The target is a polyketide cyclase/dehydrase/lipid transport protein from Actinomycetospora, possibly a single domain of it.

Target sequence: MTADLAGPGQPHPAGWRAHTHVHRFTVAAPRERVWAWLCDPATFTDTQVGPFRVEFLGGGFETGVLTTHHGPLLHLPGVLGEIRDGEYRDLQYLYGAFAVSFRLLRPTRLQFRLNDAADAPAGTAVELQIDAHVRPVFLRPWELAQRLFWRRFETWARRSVEVSRQPT

Starting nanobody, numbered sequentially like the target: EVQLAESGGGLVEPGGSLRLSCAASGRTSNILVLGWGRQAPGKQRELVATIHRKGYTFYVDSVKGRFTISRDNAKNTVYLQMNSLKPEDTAVYYCNAIFVQERGRLDWSWGQGTQVTVSS

The two are predicted to dock like this:
């Protein structure tokens, strides 16, 4: 029972389900490079999956920085929580602010964990976990949306980090 | 270790206004976000508005243009000005705070709530 980030958080609505989606992938790049990319605010302001972007208000990447997720009909604020350099970052979403009616879905938390890949020289294992409170009727659409989104994120991450270009 | 005390609720006619206040006490230097949630009878608690220590605000769509959140950092107090009130705004309004604990862990605190009733 690891409860480092299990504080009271958002209230759990009665009759809703707690939903967790975990996505794991490997990037052919050193952990330090993946970490620098993941934690650079510019990464999320200049590139995106589809029409979405994430803004880090305050300019830095540290505990307490406010984030906003922007997209069509989407404004989802969050606050960065615990950060363990090169290993772990936490984002706790502020209560209930999602473009589609939050009567169906309330994202609560997004966590990233990085490890060195076991057999790959200069490889990084990435694990992310996104949590939400979801009305039961929306569980399956939400899970499908998470699978599709994070597969695209994985592709974007590899393109951003694995491409090696020698400056001339 | 942050205590929140709400005030300012009451009965008001549709179209009227109320101003809610929430005083924070305790370890207030660790507060990052102050805000308001609400819970109507038979419904789930929902976000209304938040304000970050640096002044950034957020509102749910149902209250945009009608509600204004503000904070007085010297008094550790957050306010919610509610204008053009509708019967569907009837709820218990809860103040909340997000604050930093050890090792960067975030924790949440909620007040006991203040009743707002919009009815003729």
């Amino acid at each position: 029972m690891t409860a480092d980030l299990a504080g009271p958080g958002q209230p759990h609505p009665a009759g809703w389900r707690a939903h967790t989606h975990v996505h794991r992938f490997t990037v052919a790049a050193p952990r330090e490079r993946v970490w620098a990319w993941l934690c650079d605010p510019a990464t999320f302001t200049d590139t995106q999956v589809g029409p979405f972007r994430v803004e880090f208000l305050g300019g830095g990447f540290e505990t307490g920085v406010l984030t906003t997720h922007h997209g069509p009909l989407l404004h989802l604020p969050g606050v960065l929580g615990e950060i363990r350099d090169g290993e772990y970052r936490d984002l706790q979403y502020l209560y209930g602010a999602f473009a589609v009616s939050f009567r169906l879905l309330r994202p609560t938390r997004l966590q990233f964990r990085l490890n060195d890949a076991a057999d790959a020289p200069a490889g990084t294992a990435v694990e992310l976990q996104i949590d939400a409170h979801v009305r039961p009727v929306f569980l399956r659409p939400w899970e499908l949306a998470q699978r599709l989104f994070w597969r695209r994120f994985e592709t974007w991450a590899r393109r951003s980090v694995e491409v090696s270009r020698q400056p001339t | 270790e942050v205590q929140l005390a709400e005030s300012g609720g009451g009965l008001v006619e549709p179209g009227g206004s109320l101003r809610l206040s929430c005083a924070a006490s305790g370890r207030t230097s660790n507060i990052l976000v102050l805000g308001w949630g609400r819970q109507a009878p038979g419904k789930q608690r929902e976000l209304v508005a938040t304000i970050h220590r640096k002044g950034y605000t957020f509102y749910v769509d149902s209250v945009k243009g009608r509600f204004t959140i503000s904070r007085d950092n010297a008094k550790n107090t957050v306010y919610l000005q509610m204008n053009s009130l509708k019967p569907e705004d009837t709820a218990v309004y809860y103040c909340n705070a997000i604050f930093v604990q050890e090792r960067g862990r975030l924790d949440w605190s909620w007040g006991q709530g203040t009743q707002v009733t919009v009815s003729s």

Every structure and binding effect here is computed, not measured.

Trial 1 makes the replacements G104N and L106F in the nanobody's CDR3. G104 shares a backbone hydrogen bond with target E82, and L106 packs against target V79, G81 and Q92. By the model, the variant is far less likely to bind than the starting design, which stays the incumbent. No reliable pose emerges; either larger side chain may crowd this target strand.

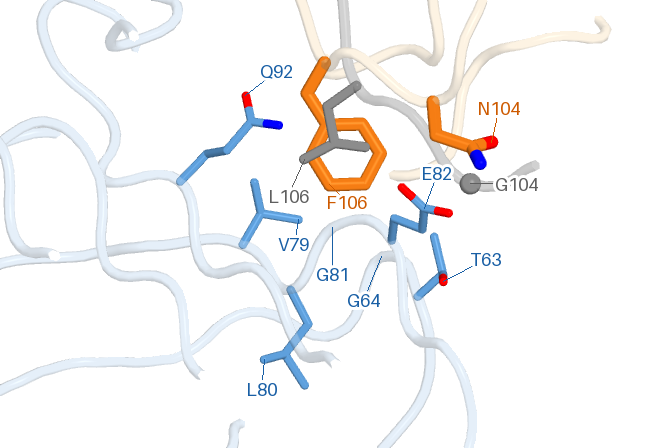
L106F and G104N near target V79, G81, E82 and Q92, with old side chains gray, new ones orange and target residues blue. Dashes in these pictures mark polar contacts in a single prediction; the description keeps to bonds found in a majority of the models.

Trial 2 pairs V33F in CDR1 with K54R in CDR2. V33 grazes target V79 and L94, and K54 grazes target G58. The model finds binding less likely. F33 meets target L66 and V79 and R54 forms a salt bridge with target E62, but binder R45, E46 and H52 lose contacts, perhaps because the ring displaces the nanobody.

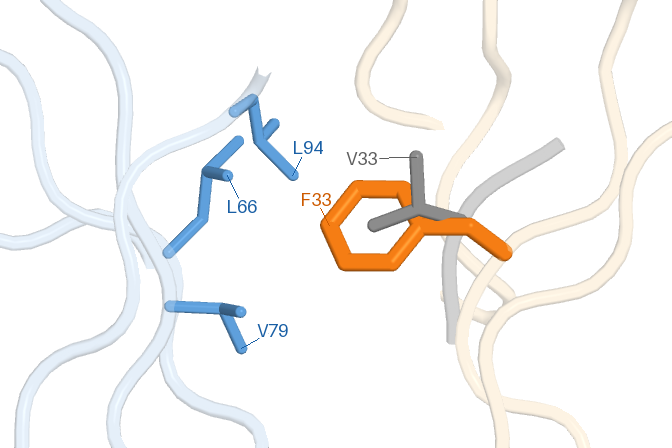
V33F with target L66, V79 and L94.

Trial 3 combines G104H, at the backbone link to target E82, with W108H. In CDR3, W108 lies against target P8, G9, Q10 and L94 and hydrogen-bonds to target Q92. The predicted chance of binding falls. H104 touches E82 without the backbone bond, and H108 only brushes the target, probably too small to cover the tryptophan's patch.

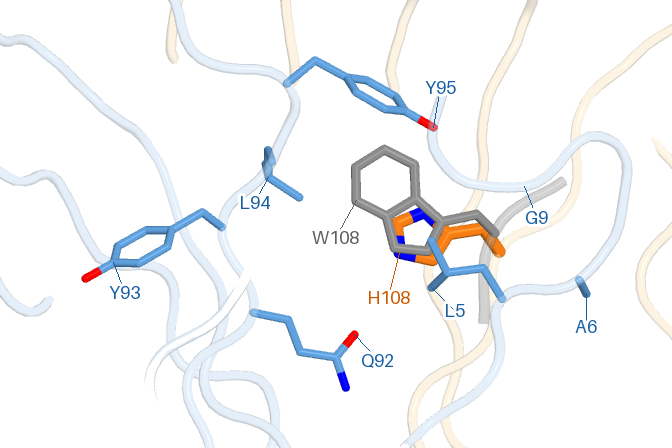
W108H with target G9, Q92, L94 and Y95.

Trial 4 tries L106Q and W108H, changing the side chains that rest on target V79 and L94, respectively, and share target Q92. Binding is much less likely, by the model. There is no dependable pose, plausibly because both replacements weaken nonpolar packing.

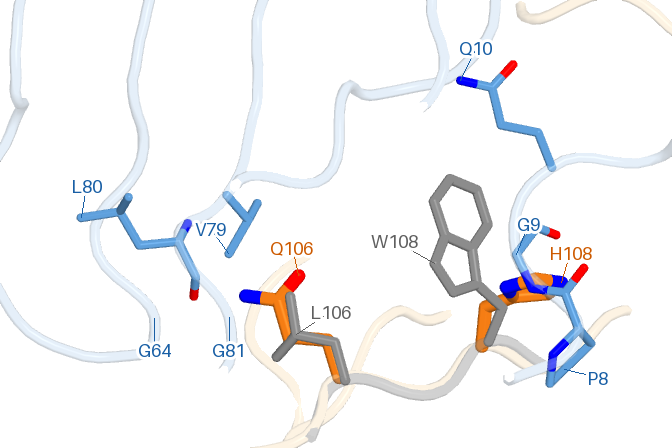
W108H and L106Q near target P8, G9, V79 and G81, with the variant overlaid on the earlier pose.

Trial 5 makes Y56N and F58A in CDR2, where Y56 contacts target L57 and L66, and F58 contacts target H75 and P77. The model rates this variant far less likely to bind. It finds no convincing pose; losing both rings presumably leaves a hydrophobic surface uncovered.

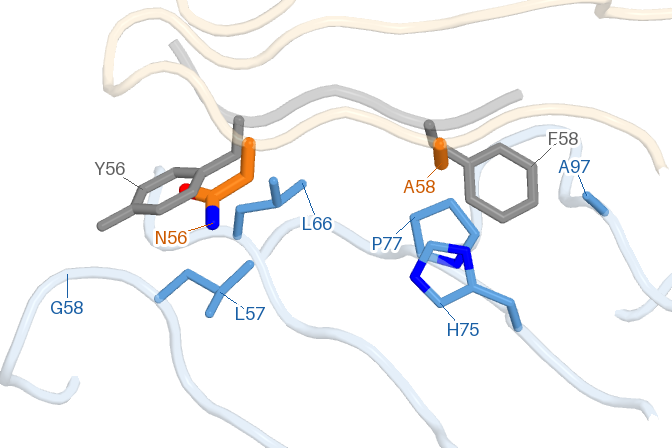
F58A and Y56N with target L57, L66, H75 and P77.

Trial 6 joins V33I, beside target V79 and L94, to R53I, at a CDR2 position with no lasting target contact. This design is more likely to bind, by the model, and becomes the incumbent with both replacements. I33 packs against target V79, while I53 stays out of contact. The extra methylene may fill a small gap, though neither replacement is tested alone.

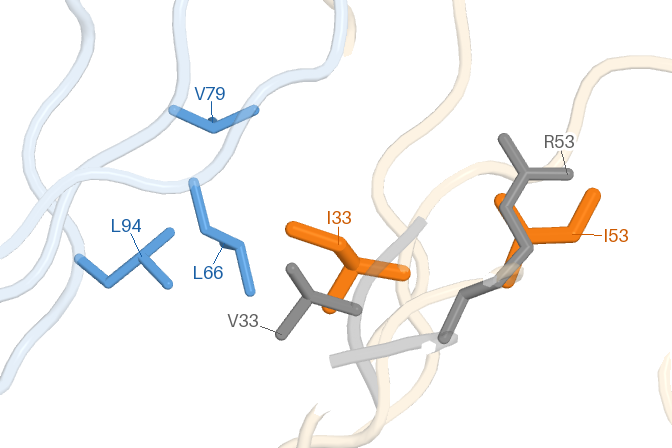
V33I and R53I with target L66, V79 and L94.

Trial 7 tests L32T in CDR1 and Y56A. L32 sits on target G64, and Y56 on target L57 and L66. The modelled likelihood of binding is about unchanged, so the incumbent stays. T32 keeps its contact, and A56 only skims the leucines. The pose moves, bringing binder Q44 onto target R106 and binder T50 onto target L94, which may compensate.

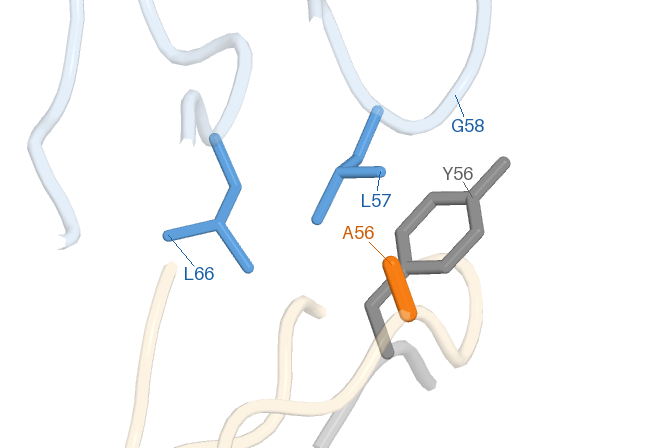
Y56A with target L57, G58 and L66.

Trial 8 makes L32V, against target G64, and F99L, at a CDR3 position without steady target contact. The model judges binding more likely, and both replacements enter the incumbent. V32 touches G64 only lightly, L99 makes no steady contact, and binder Y56 trades target L66 for G58. These contacts do not explain the gain.

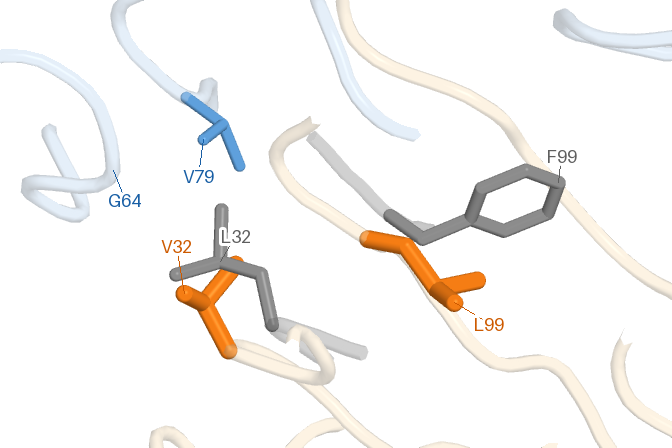
L32V and F99L with target G64 and V79.

Trial 9 brings together F58M, over target H75 and P77, and G104N, opposite target E82. The variant is predicted less likely to bind. M58 retains its partners and adds target L66; N104 keeps the backbone bond and adds target T63. With nothing visibly lost, the cost may lie in methionine's flexibility or a backbone shape that prefers glycine.

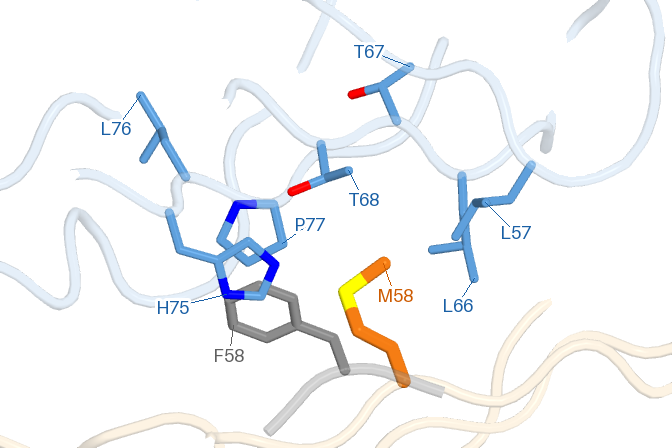
F58M with target L66, H75 and P77.

Trial 10 applies I33V and F58L to the residues touching target V79 and target H75 and P77, respectively. By the model, binding is about as likely as before, and the incumbent is kept. V33 meets target L66, and L58 meets target L57 and L66. Position 58 apparently does not need an aromatic ring.

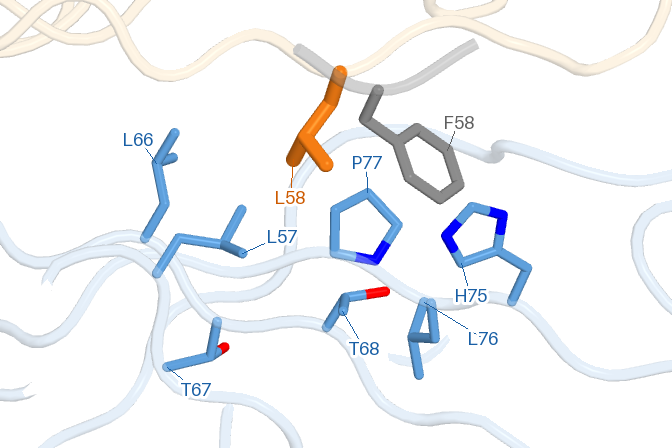
F58L with target L57, L66, H75 and P77.

Trial 11 makes I33W, on target V79, and F58S, on target H75 and P77. Predicted binding becomes far less likely. W33 reaches target L66 and hydrogen-bonds to the backbone of target G64, but S58 has no stable contact and binder W110 leaves target P11. Serine is probably too small and polar here, and tryptophan may be too bulky.

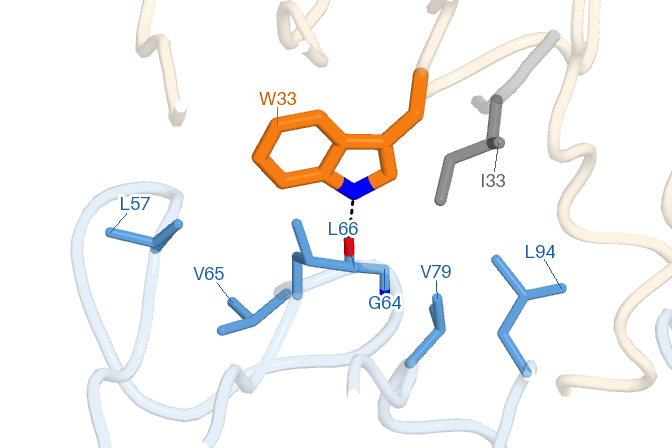
I33W with target G64, L66 and V79.

Trial 12 couples V32L with K54H. V32 lightly touches target G64, and K54 target G58 and E62. The model makes this pair less likely to bind. L32 packs on G64, H54 loses touch with the target, and binder V100 leaves target T63, although binder Y56 gains a hydrogen bond to the target G58 backbone. Removing a positive charge near E62 may contribute.

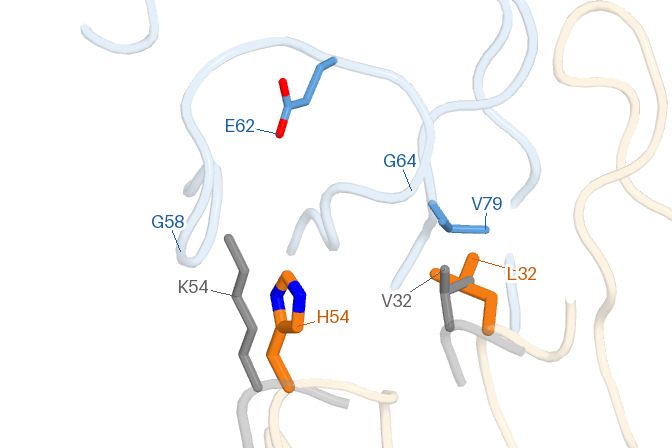
V32L and K54H with target G58, E62 and G64.

Trial 13 introduces I33M and F58H, again changing the contacts with target V79 and with target H75 and P77. The computed chance of binding drops sharply. The nanobody repositions, with M33 just reaching target L66 and H58 holding no contact. A polar ring seems a poor substitute for hydrophobic bulk.

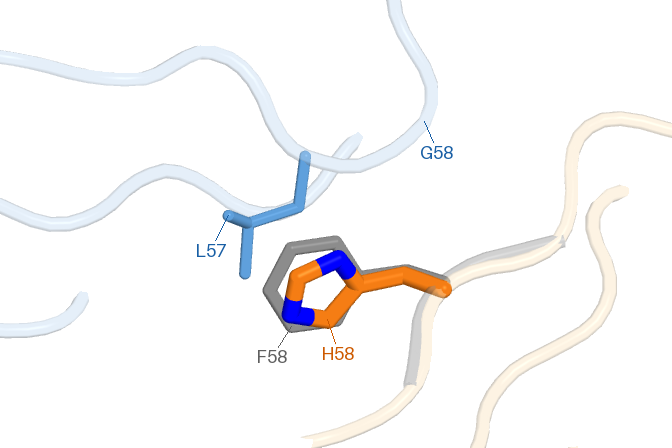
F58H near target L57 and G58, with the old binder overlaid on the new pose.

Trial 14 combines F58S, at target H75 and P77, with G104I, at target E82. This variant is much less likely to bind, by the model. No trustworthy pose is found. Serine gives up hydrophobic surface, and branched isoleucine may strain the loop.

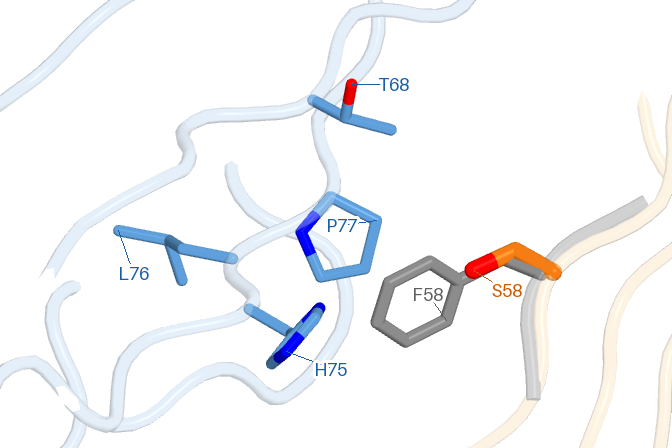
F58S near target T68, H75 and P77, with the variant overlaid on the earlier pose.

Trial 15 makes L106N and W108Y. L106 covers target V79, G81 and Q92, while W108 spans target P8 to Q10 and Y93 to Y95 and hydrogen-bonds to Q92. The model considers binding far less likely and settles on no pose. Tyrosine may not match the indole's shape, or the polar asparagine alone may be responsible.

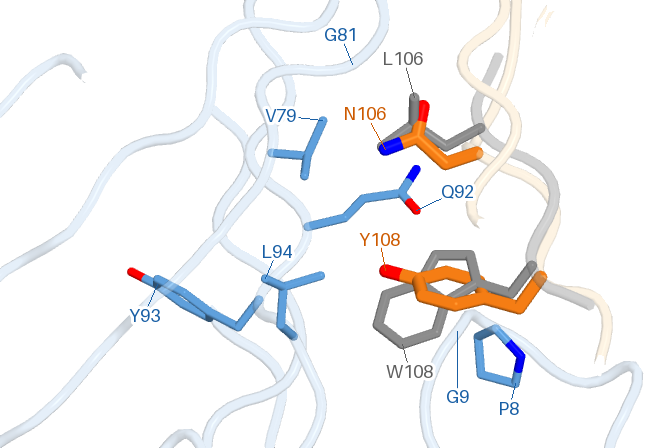
W108Y and L106N with target P8, V79, Q92 and L94.

Trial 16 tries Y56W and F58I. Y56 lies on target L57 and G58, and F58 on target H75 and P77. By the model, the design is more likely to bind, and it takes over as incumbent. W56 keeps the same partners, I58 packs against target L66 and P77, and binder W110 gains a hydrogen bond to the target G9 backbone. A broader ring beside a compact aliphatic residue may fit better, but the credit cannot be divided.

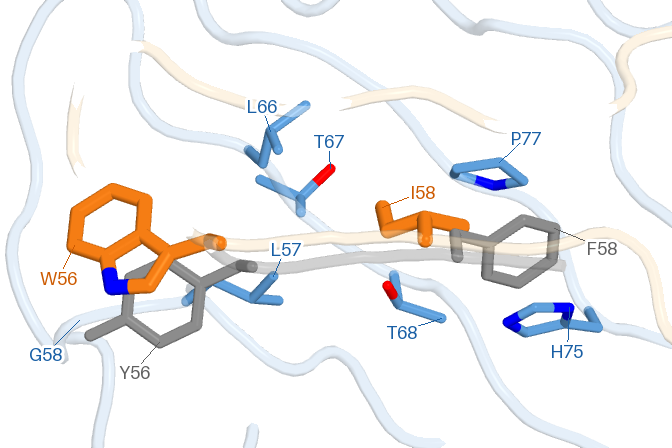
F58I and Y56W with target L57, G58, L66 and P77.

Trial 17 makes I98H and G104A in CDR3. I98 grazes target V79 and L94, and G104 bonds to the target E82 backbone. Binding is far less likely in the model. H98 meets L94, and A104 keeps the bond while touching target T63. However, binder W108 loses its hydrogen bond to target Q92, and binder V32 and R45 lose packing, suggesting that added bulk or polarity unsettles the fit.

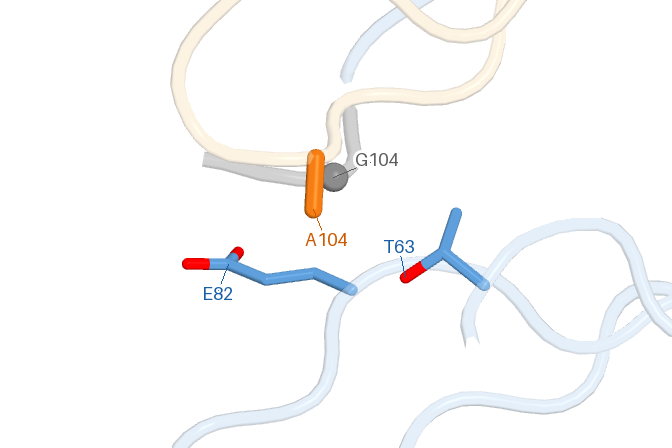
G104A with target T63 and E82.

The best design is the incumbent from trial 16, carrying L32V, V33I, R53I, Y56W, F58I and F99L. By the model, it is far more likely to bind than the start, and its interface is confidently predicted.

Final sequence: EVQLAESGGGLVEPGGSLRLSCAASGRTSNIVILGWGRQAPGKQRELVATIHIKGWTIYVDSVKGRFTISRDNAKNTVYLQMNSLKPEDTAVYYCNAILVQERGRLDWSWGQGTQVTVSS

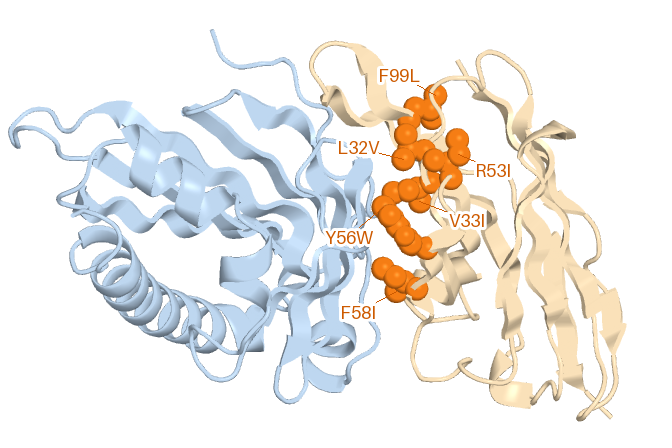
The final complex, with the target pale blue, the binder pale orange and side chains that differ from the start as orange spheres.

Against this target, the predictions favor hydrophobic coverage of its L57, L66, P77 and V79. That means a branched aliphatic residue at binder position 33 and a substantial nonpolar one at 58, such as isoleucine, leucine or phenylalanine. Position 56 accommodates tryptophan but appears more forgiving, and valine suffices at 32. In CDR3, the predictions favor keeping G104 for backbone pairing with target E82, L106 against target V79, and W108 between the target's N-terminal loop and its Q92 and L94. Binder H52 and framework residues Q44, R45, E46 and W110 add contacts, but were never varied.

The changes to avoid appear to be large residues at binder position 33, small or polar ones at 58, and any replacement at 104, 106 or 108. Since all replacements came in pairs, these preferences are inferences, and a new salt bridge or hydrogen bond does not by itself make predicted binding more likely.